The starting design was a nanobody (VHH) of 122 residues, and modelling could not place it reliably on its target, a GyrI-like domain-containing protein from Campylobacterales.

Starting design: QVQLQESGGGLVQAGGSLRLSCAASGRTISTANMGWFRQAPGKEREFVAAVLGNNGFTYNADSVKGRFTISRDNAKNTVSLQMNSLKPEDTAVYYCAAKDKSGSSGRGQSYWGQGTQVTVSS

Target: MRYEKVNLSEKLIVGVKDRTSSLLESEYEEAKIPMLWRTYFQSSILSPIPDECENSPAYALYYEYEDGMSAEYSVLVGTEVSQTKNIKNEYEHTKIQKGEYLRFDASGPLPETVIKLWQDIWKFFEQNKEYERVFRSDFEVYSGEEDVSIYIGIKEV

Computed backbone of the complex, before any changes:
């Protein structure tokens, strides 16, 4: 599987947040992530996000893991901002933490391509002994029509 | 800057169909989040449907699920709303909206069309 190890600086992200789990996301009636993207669009049109960085891609951040992938975690869908001082009450914020990541890229029809990419990443980490996931924050970047990147926070073992 | 122009509104009998179109100019919309909102007399503007440029997802409000379909044609730089099985309660002014990340000193600018009237008679 192709990947690139990268070192990232901190980025401030503002958007809409919910808590979910792999169990909830496997149930279409209980899944929160699709609704979170809908909420993001509705809110950002009706109540623009202050200080949004020019040309920011869309982000989906996974963080505040209770117990890795086995339990609940937070998801925030949003955009990069230059500051959080002016955020409106309907929005929440978090950050992409400085550190080491593996970047995995895919191109193709969405959402199928991003779903497949996650599955391949999970298999990669089941078999890989060189890197360990740190479960601080992991994220998806959508910068093109059919392009997606997934960044996984890691440390070398 | 994005400028949005709606078309395709009109009068139709209940059970009928209409196709709304929204033409964008000034920039391509392939990466923009695009959608439709509507406002009935005496009511607040409400969400109808969206297509997200960043991930390609489409969403419908529950009140129109199964009846309305949003689609985007990047070659024509348009977004369309196919409305089937129309009901009198679908009567409203329909607005095209876009959120674009590019351009001016403004951040996360939202753009609205002027609206197109849809009237569904019984």
């Amino acid at each position: 599987m192709r990947y690139e190890k990268v070192n990232l600086s901190e980025k401030l992200i503002v958007g809409v947040k919910d808590r979910t789990s792999s169990l909830l996301e496997s149930e279409y009636e209980e899944a929160k992530i699709p609704m979170l993207w809908r909420t993001y669009f509705q809110s950002s049109i009706l109540s623009p996000i202050p200080d949004e960085c020019e040309n920011s891609p869309a982000y989906a951040l996974y963080y505040e893991y209770e117990d890795g992938m086995s339990a609940e975690y937070s998801v925030l869908v949003g955009t990069e901002v230059s500051q959080t001082k002016n955020i409106k009450n309907e929005y929440e914020h978090t950050k992409i933490q400085k550190g080491e990541y593996l970047r995995f890229d895919a191109s193709g029809p969405l959402p199928e391509t991003v779903i497949k990419l996650w599955q391949d990443i999970w298999k990669f980490f089941e078999q890989n002994k060189e890197y360990e996931r740190v479960f601080r924050s992991d994220f998806e970047v959508y910068s093109g029509e059919e392009d997606v990147s997934i960044y996984i926070g890691i440390k070398e073992v | 800057q994005v400028q949005l122009q709606e078309s395709g509104g009109g009068l139709v009998q209940a059970g009928g169909s209409l196709r709304l179109s929204c033409a964008a100019s000034g920039r391509t919309i392939s990466t923009a989040n695009m959608g439709w909102f509507r406002q009935a007399p005496g009511k607040e503007r409400e969400f109808v449907a969206a297509v997200l440029g960043n991930n390609g997802f489409t969403y419908n409000a529950d009140s129109v699920k199964g009846r309305f379909t949003i689609s985007r044609d990047n070659a024509k730089n348009t977004v369309s709303l196919q409305m089937n099985s129309l009901k009198p309660e679908d009567t409203a002014v329909y607005y095209c909206a876009a959120k674009d990340k590019s351009g001016s000193s403004g951040r996360g600018q939202s753009y609205w069309g002027q609206g197109t009237q849809v009237t569904v008679s019984s």

Every structure and outcome described here was computed rather than measured. Residues are numbered sequentially along each chain, not by an antibody scheme. All substitutions were in the binder, and each variant was compared with the parent sequence, the best design up to that point.

## Variant 1: N33D and S110N

Asn33 in CDR1 became aspartate and Ser110 in CDR3 became asparagine. Without a dependable starting pose, their original contacts were unknown. If I had to sum up the prediction in a word, it would be better, and this variant became the parent sequence.

The nanobody now had a defined position. Asp33 rested against the target's Phe41, while Asn110 hydrogen-bonded to the backbone of target Ser44 and touched the adjacent Ile45. Either substitution, or both, may have helped seat the binder on this helical surface.

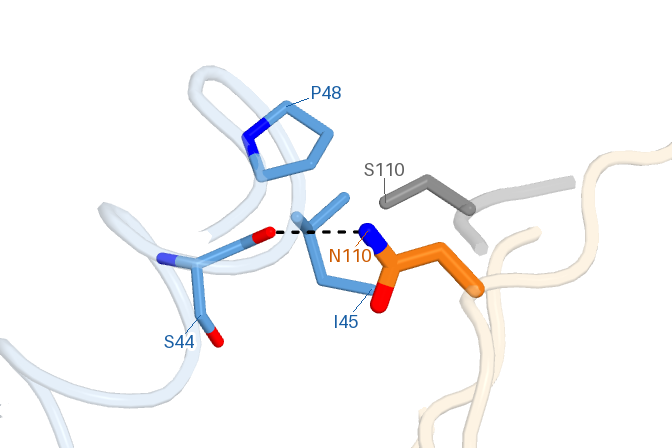
S110N beside target Ser44, Ile45 and Pro48, with the old side chain in gray, the new one in orange and target residues in blue. Here and below, any dashes link polar atoms that lie close in one sampled model; only those that persist from model to model count as bonds in the text.

## Variant 2: K99L and N110H

Leucine replaced Lys99, which lay against target Tyr40, Phe41, Ser44 and Ile45 and formed a salt bridge with Glu52. Histidine replaced Asn110, the partner of target Ser44 and Ile45. The pair was classified as affinity-reducing in the model and was dropped.

No reliable pose remained. Leucine cannot form a salt bridge and histidine is bulkier than asparagine, but their effects could not be separated.

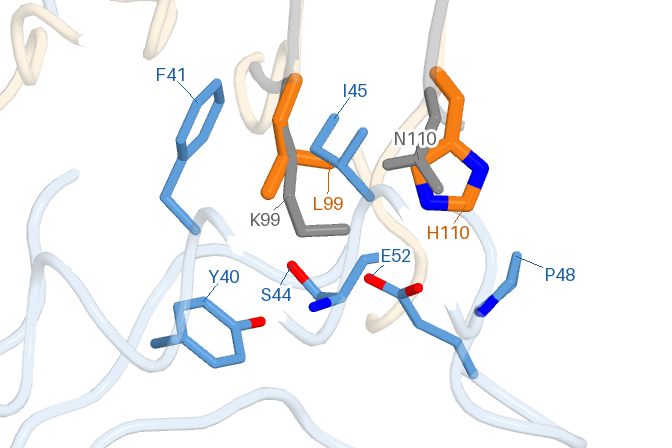
K99L and N110H laid onto the parent's pose, with target Tyr40, Phe41, Ser44, Ile45 and Glu52.

## Variant 3: K99R and S102M

Lys99, with those same contacts, became arginine. Ser102, which grazed target Asn55, Pro57, Tyr142 and Gly144, became methionine. In silico, affinity declined relative to the parent sequence, which was kept.

The binder's placement again became uncertain, even though arginine preserved the positive charge. Its broader tip or the larger methionine may have fitted poorly.

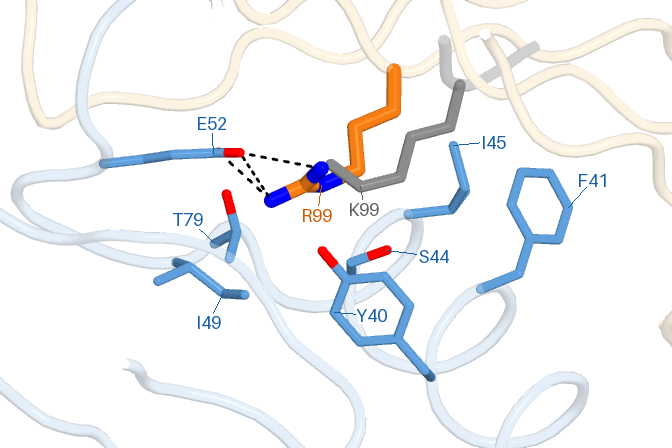
K99R among target Tyr40, Phe41, Ser44, Ile45 and Glu52.

## Variant 4: L52N

Asparagine replaced Leu52 in CDR2, which nestled against the target's Trp37 and Phe41. In a word, the predicted result was worse, and leucine stayed.

The model no longer settled on a pose. Asparagine is close to leucine in size but polar, so the two aromatic rings probably favored a hydrophobic partner.

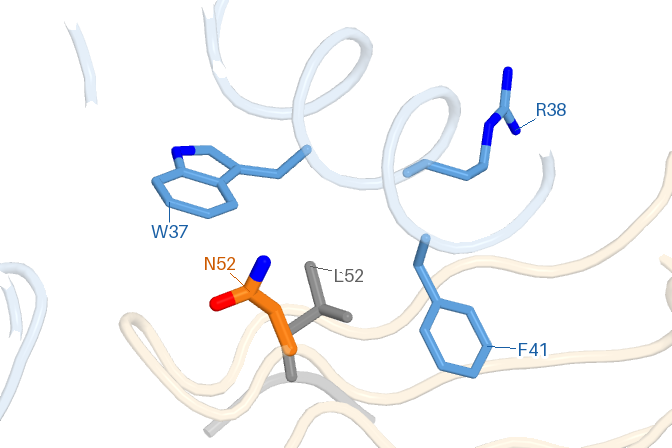
L52N beside target Trp37, Arg38 and Phe41.

## Variant 5: G103Q

Gly103 in CDR3, which skimmed the target loop from Glu54 to Pro57, became glutamine. The computed classification was affinity-neutral, and the substitution was not retained.

Gln103 only brushed target Glu54. Elsewhere, binder Asn54 gained a backbone hydrogen bond with target Gly144, and binder Lys101 gained a salt bridge with target Glu52. New contacts alone were evidently no guarantee of improvement.

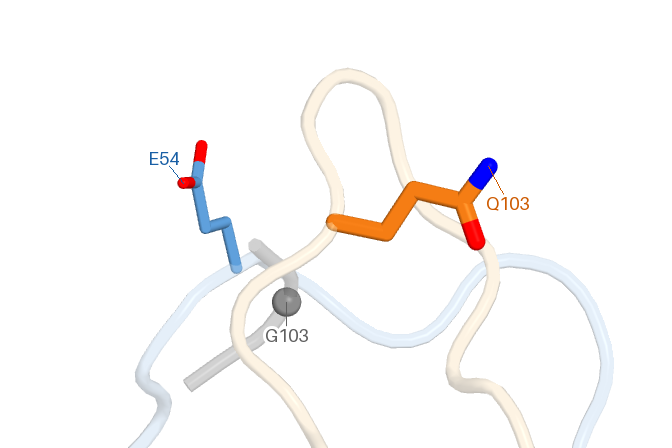
G103Q near target Glu54, with the old binder laid onto the new pose.

## Variant 6: G106P and N110A

Proline replaced Gly106, whose backbone hydrogen-bonded to target Asn55. Alanine replaced Asn110, which met target Ser44 and Ile45. Modelled affinity was on par with the parent sequence, so neither was adopted.

Pro106 had no lasting contact, and Ala110 kept only the contact with target Ile45. The bonds gained elsewhere in variant 5 reappeared. The hydrogen bond from Asn110 thus seemed dispensable here, although those gains may have offset its loss.

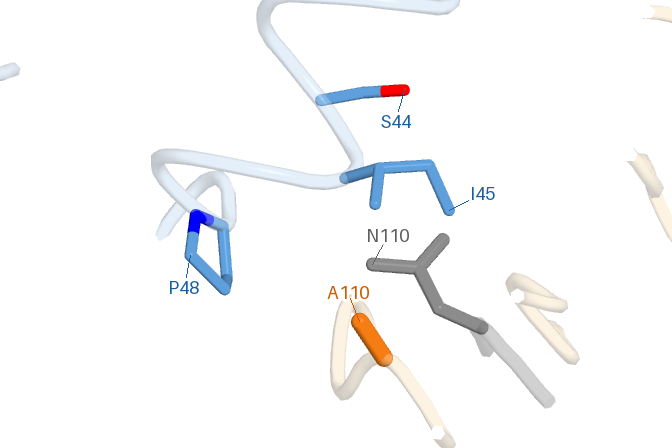
N110A beside target Ser44, Ile45 and Pro48.

## Variant 7: F57Q

Phe57 in CDR2, which leaned on target Pro111, became glutamine. The best single word for the prediction was neutral, and phenylalanine was kept.

Gln57 gave up the proline and made only glancing contact with target Tyr28. Aromatic rings often stack well on proline, but this pairing apparently contributed little.

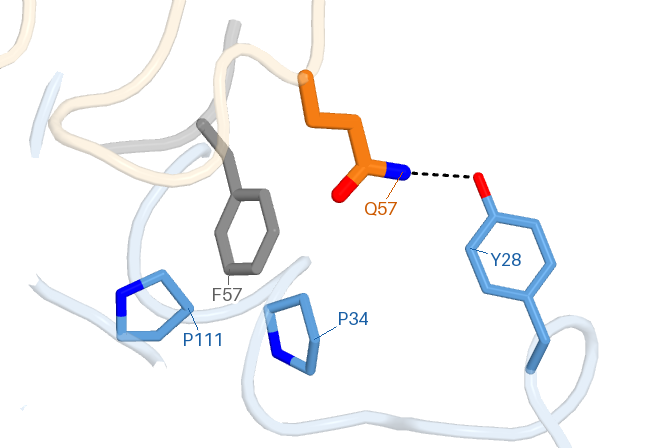
F57Q with target Tyr28, Pro34 and Pro111.

## Variant 8: L52F and S104I

Leu52, against target Trp37 and Phe41, became phenylalanine. Ser104, in faint contact with target Asn55, became isoleucine. The prediction put this pair in the affinity-reducing class, and it was discarded.

There was no trustworthy pose to inspect. Phenylalanine is hydrophobic but may have been too large for the space that leucine filled. The isoleucine could also have been responsible.

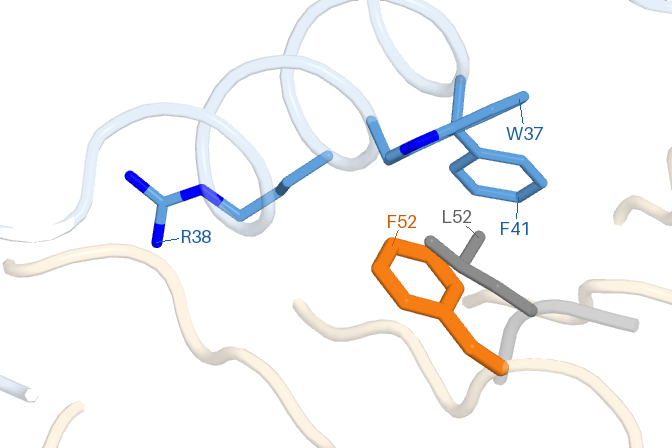
L52F beside target Trp37, Arg38 and Phe41.

## Variant 9: Q109K

Lysine replaced Gln109, a CDR3 residue with no consistent target contact. In silico, affinity improved, and this variant became the parent sequence.

Lys109 formed a salt bridge with target Glu52 and a hydrogen bond to the backbone of target Ser56. Its long, positively charged side chain probably suited this acidic loop. Elsewhere, binder Tyr59 gained contact with target Met35, binder Lys99 exchanged packing against target Ser44 for a hydrogen bond, and binder Asn60 lost a backbone hydrogen bond to target Arg38.

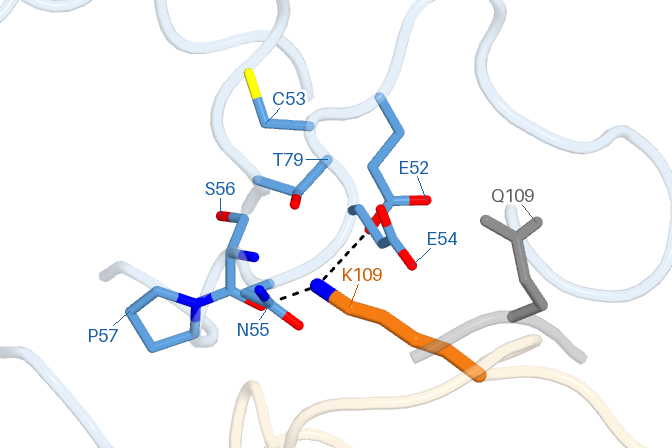
Q109K with the target loop from Glu52 to Pro57, and target Thr79.

## Variant 10: Y59W

Tryptophan replaced Tyr59 in CDR2, which hydrogen-bonded to the backbone of target Pro34 and lay against Met35 and Arg38. Put in one word, predicted binding was worse, so tyrosine remained.

Trp59 held only target Arg38. Although some contacts formed elsewhere, the binder's framework residues Phe37 and Arg45 lost target Gln42 and Leu46, respectively. The missing hydroxyl likely cost the hydrogen bond, and the larger ring may have disturbed the wider fit.

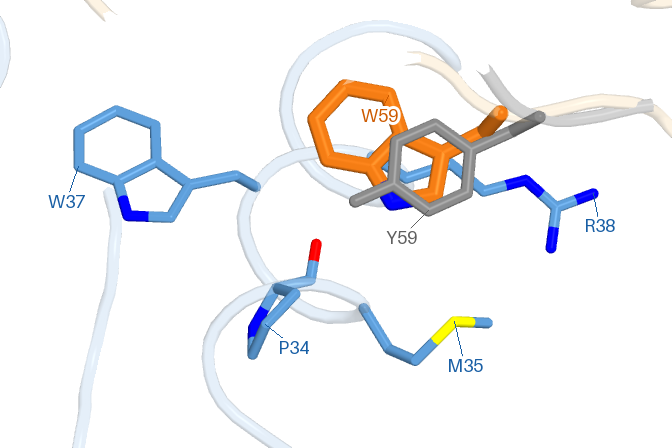
Y59W with target Pro34, Met35, Trp37 and Arg38.

## Variant 11: G106H

Gly106, which now only grazed target Glu54 and Asn55, became histidine. The model classified this substitution as affinity-reducing, and it was set aside.

His106 scarcely reached target Asn55. The binder gained contacts at target Gly144 and Glu145, but its Phe37 and Trp112 lost target Gln42 and Leu46, respectively. Since proline had been tolerated in variant 6, histidine's bulk or polarity seemed a likelier cause than a strict need for glycine.

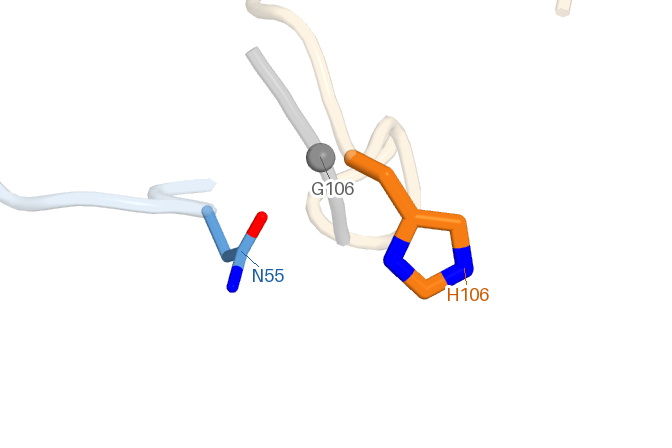
G106H near target Asn55.

## Variant 12: L52N

Leu52, still against target Trp37 and Phe41, was again changed to asparagine, this time with Lys109 present. Computed affinity fell below that of the parent sequence, which was retained.

A pose survived, and in it Asn52 made no stable target contact. A new hydrogen bond from binder Ser30 to target Glu145 did not compensate. This supported the inference that the aromatic patch favored a nonpolar neighbor.

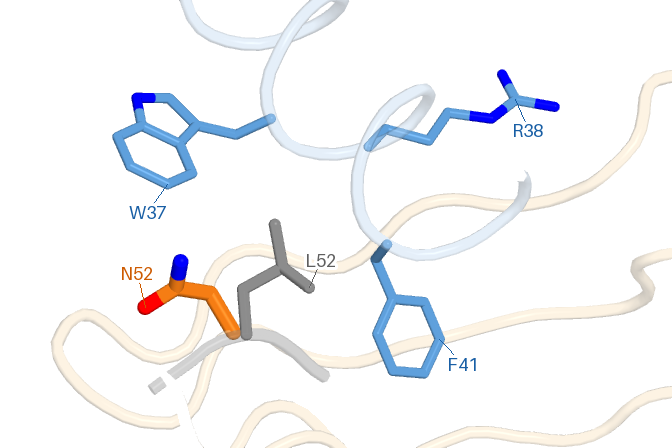
L52N with target Trp37, Arg38 and Phe41.

## Variant 13: A97E

Glutamate replaced Ala97, which sat against target Ile45 at the base of CDR3. Summing up this prediction took two words: far worse. Alanine was kept.

The binder could no longer be placed with confidence. A longer, charged side chain probably had neither room nor a suitable partner against the hydrophobic isoleucine.

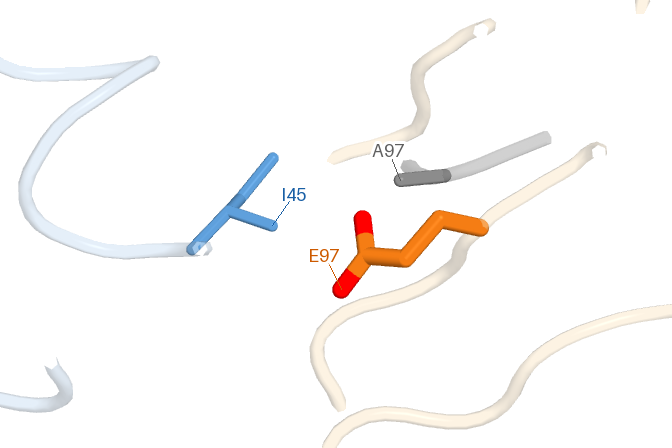
A97E beside target Ile45.

## Variant 14: N54D

The binder's Asn54 in CDR2, lightly touching target Trp37, Leu110 and Pro111, became aspartate. Its predicted classification was strongly affinity-reducing, and it was rejected.

Asp54 met target Ala58 and hydrogen-bonded to its backbone, while binder Lys101 lost its own backbone bond to that residue. Binder Phe37 and Ala97 also lost target Gln42 and Ile45, respectively. Because the side chain's size hardly changed, the new charge or altered hydrogen bonding probably drew the interface into a poorer arrangement.

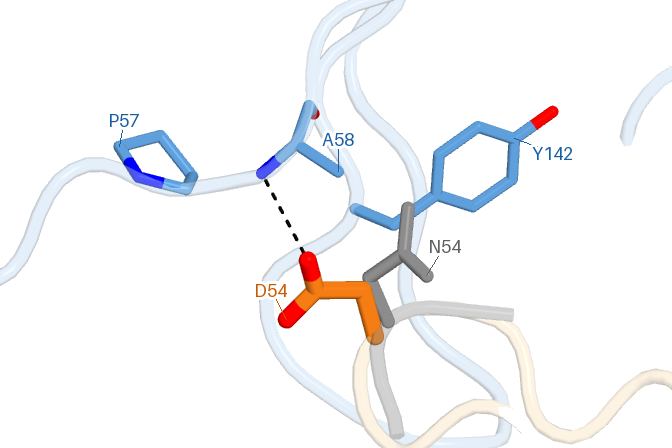
N54D with target Pro57, Ala58 and Tyr142, the old binder laid onto the new pose.

## Variant 15: K99Y

Tyrosine replaced Lys99, which now lay along target Tyr40, Phe41 and Ile45 and hydrogen-bonded to Ser44. In silico, affinity roughly matched that of the parent sequence, and lysine stayed.

The pose shifted. Tyr99 contacted target Ser44, Ile45, Pro48 and Glu52, with a hydrogen bond to the glutamate. The binder gained contacts at target Ala58, Tyr142 and Gly144 and lost others at Met35, Leu46 and Glu145. These changes plausibly balanced out.

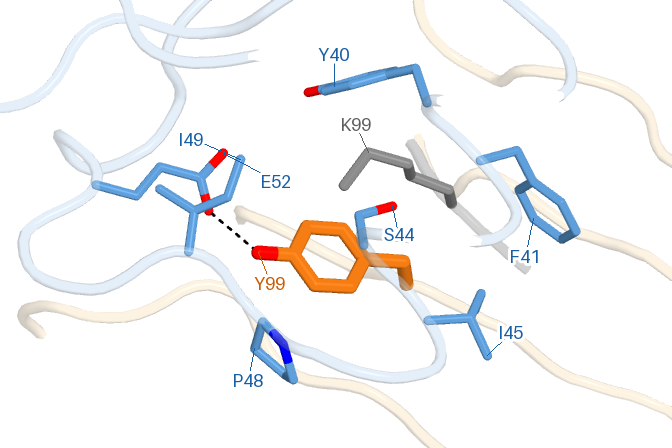
K99Y among target Tyr40, Phe41, Ser44, Ile45, Pro48 and Glu52.

## Variant 16: K101I

Isoleucine replaced Lys101 in CDR3, which touched target Trp37 and Ala58 and shared a backbone-to-backbone hydrogen bond with the alanine. In short, predicted binding was far better, and the substitution was carried forward.

Ile101 kept both interactions with target Ala58 but no longer touched Trp37. Binder Asn54 now settled against target Trp37 and Tyr142, and binder Thr31 hydrogen-bonded to the backbone of target Gly144. A shorter, uncharged, beta-branched side chain may have steadied the backbone pairing and let the neighboring loops close in.

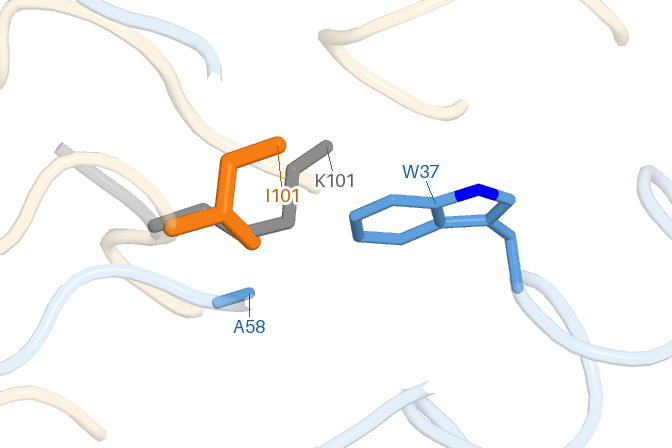
K101I beside target Trp37 and Ala58.

## What the predictions favored

The best design carried N33D, K101I, Q109K and S110N. It was predicted to bind far better than the start, with a confidently modelled interface.

Final design: QVQLQESGGGLVQAGGSLRLSCAASGRTISTADMGWFRQAPGKEREFVAAVLGNNGFTYNADSVKGRFTISRDNAKNTVSLQMNSLKPEDTAVYYCAAKDISGSSGRGKNYWGQGTQVTVSS

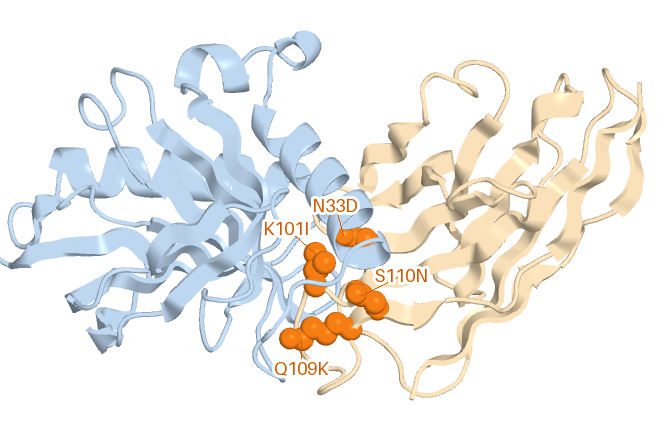
The whole final complex, with the target in pale blue, the binder in pale orange and the side chains that differ from the start as orange spheres.

Against the target's helical patch of Trp37, Phe41, Ile45 and Leu46, the predictions favored nonpolar side chains of fitting size: leucine at binder position 52 and a small alanine at 97, supported by framework Phe37 and Trp112. Binder Asp33 and Asn110 also met this patch, but their benefit was seen only as a pair.

Around that core, the predictions favored tyrosine at 59 to reach the backbone of target Pro34, neutral asparagine at 54, isoleucine at 101 beside target Ala58, and lysine at 109 facing target Glu52. Glutamine at 57 or 103 and tyrosine at 99 were tolerated without gain.

The substitutions to avoid, according to the predictions, were above all a negative charge at binder position 54 or 97, followed by polar asparagine at 52 and the bulkier tryptophan at 59 or histidine at 106.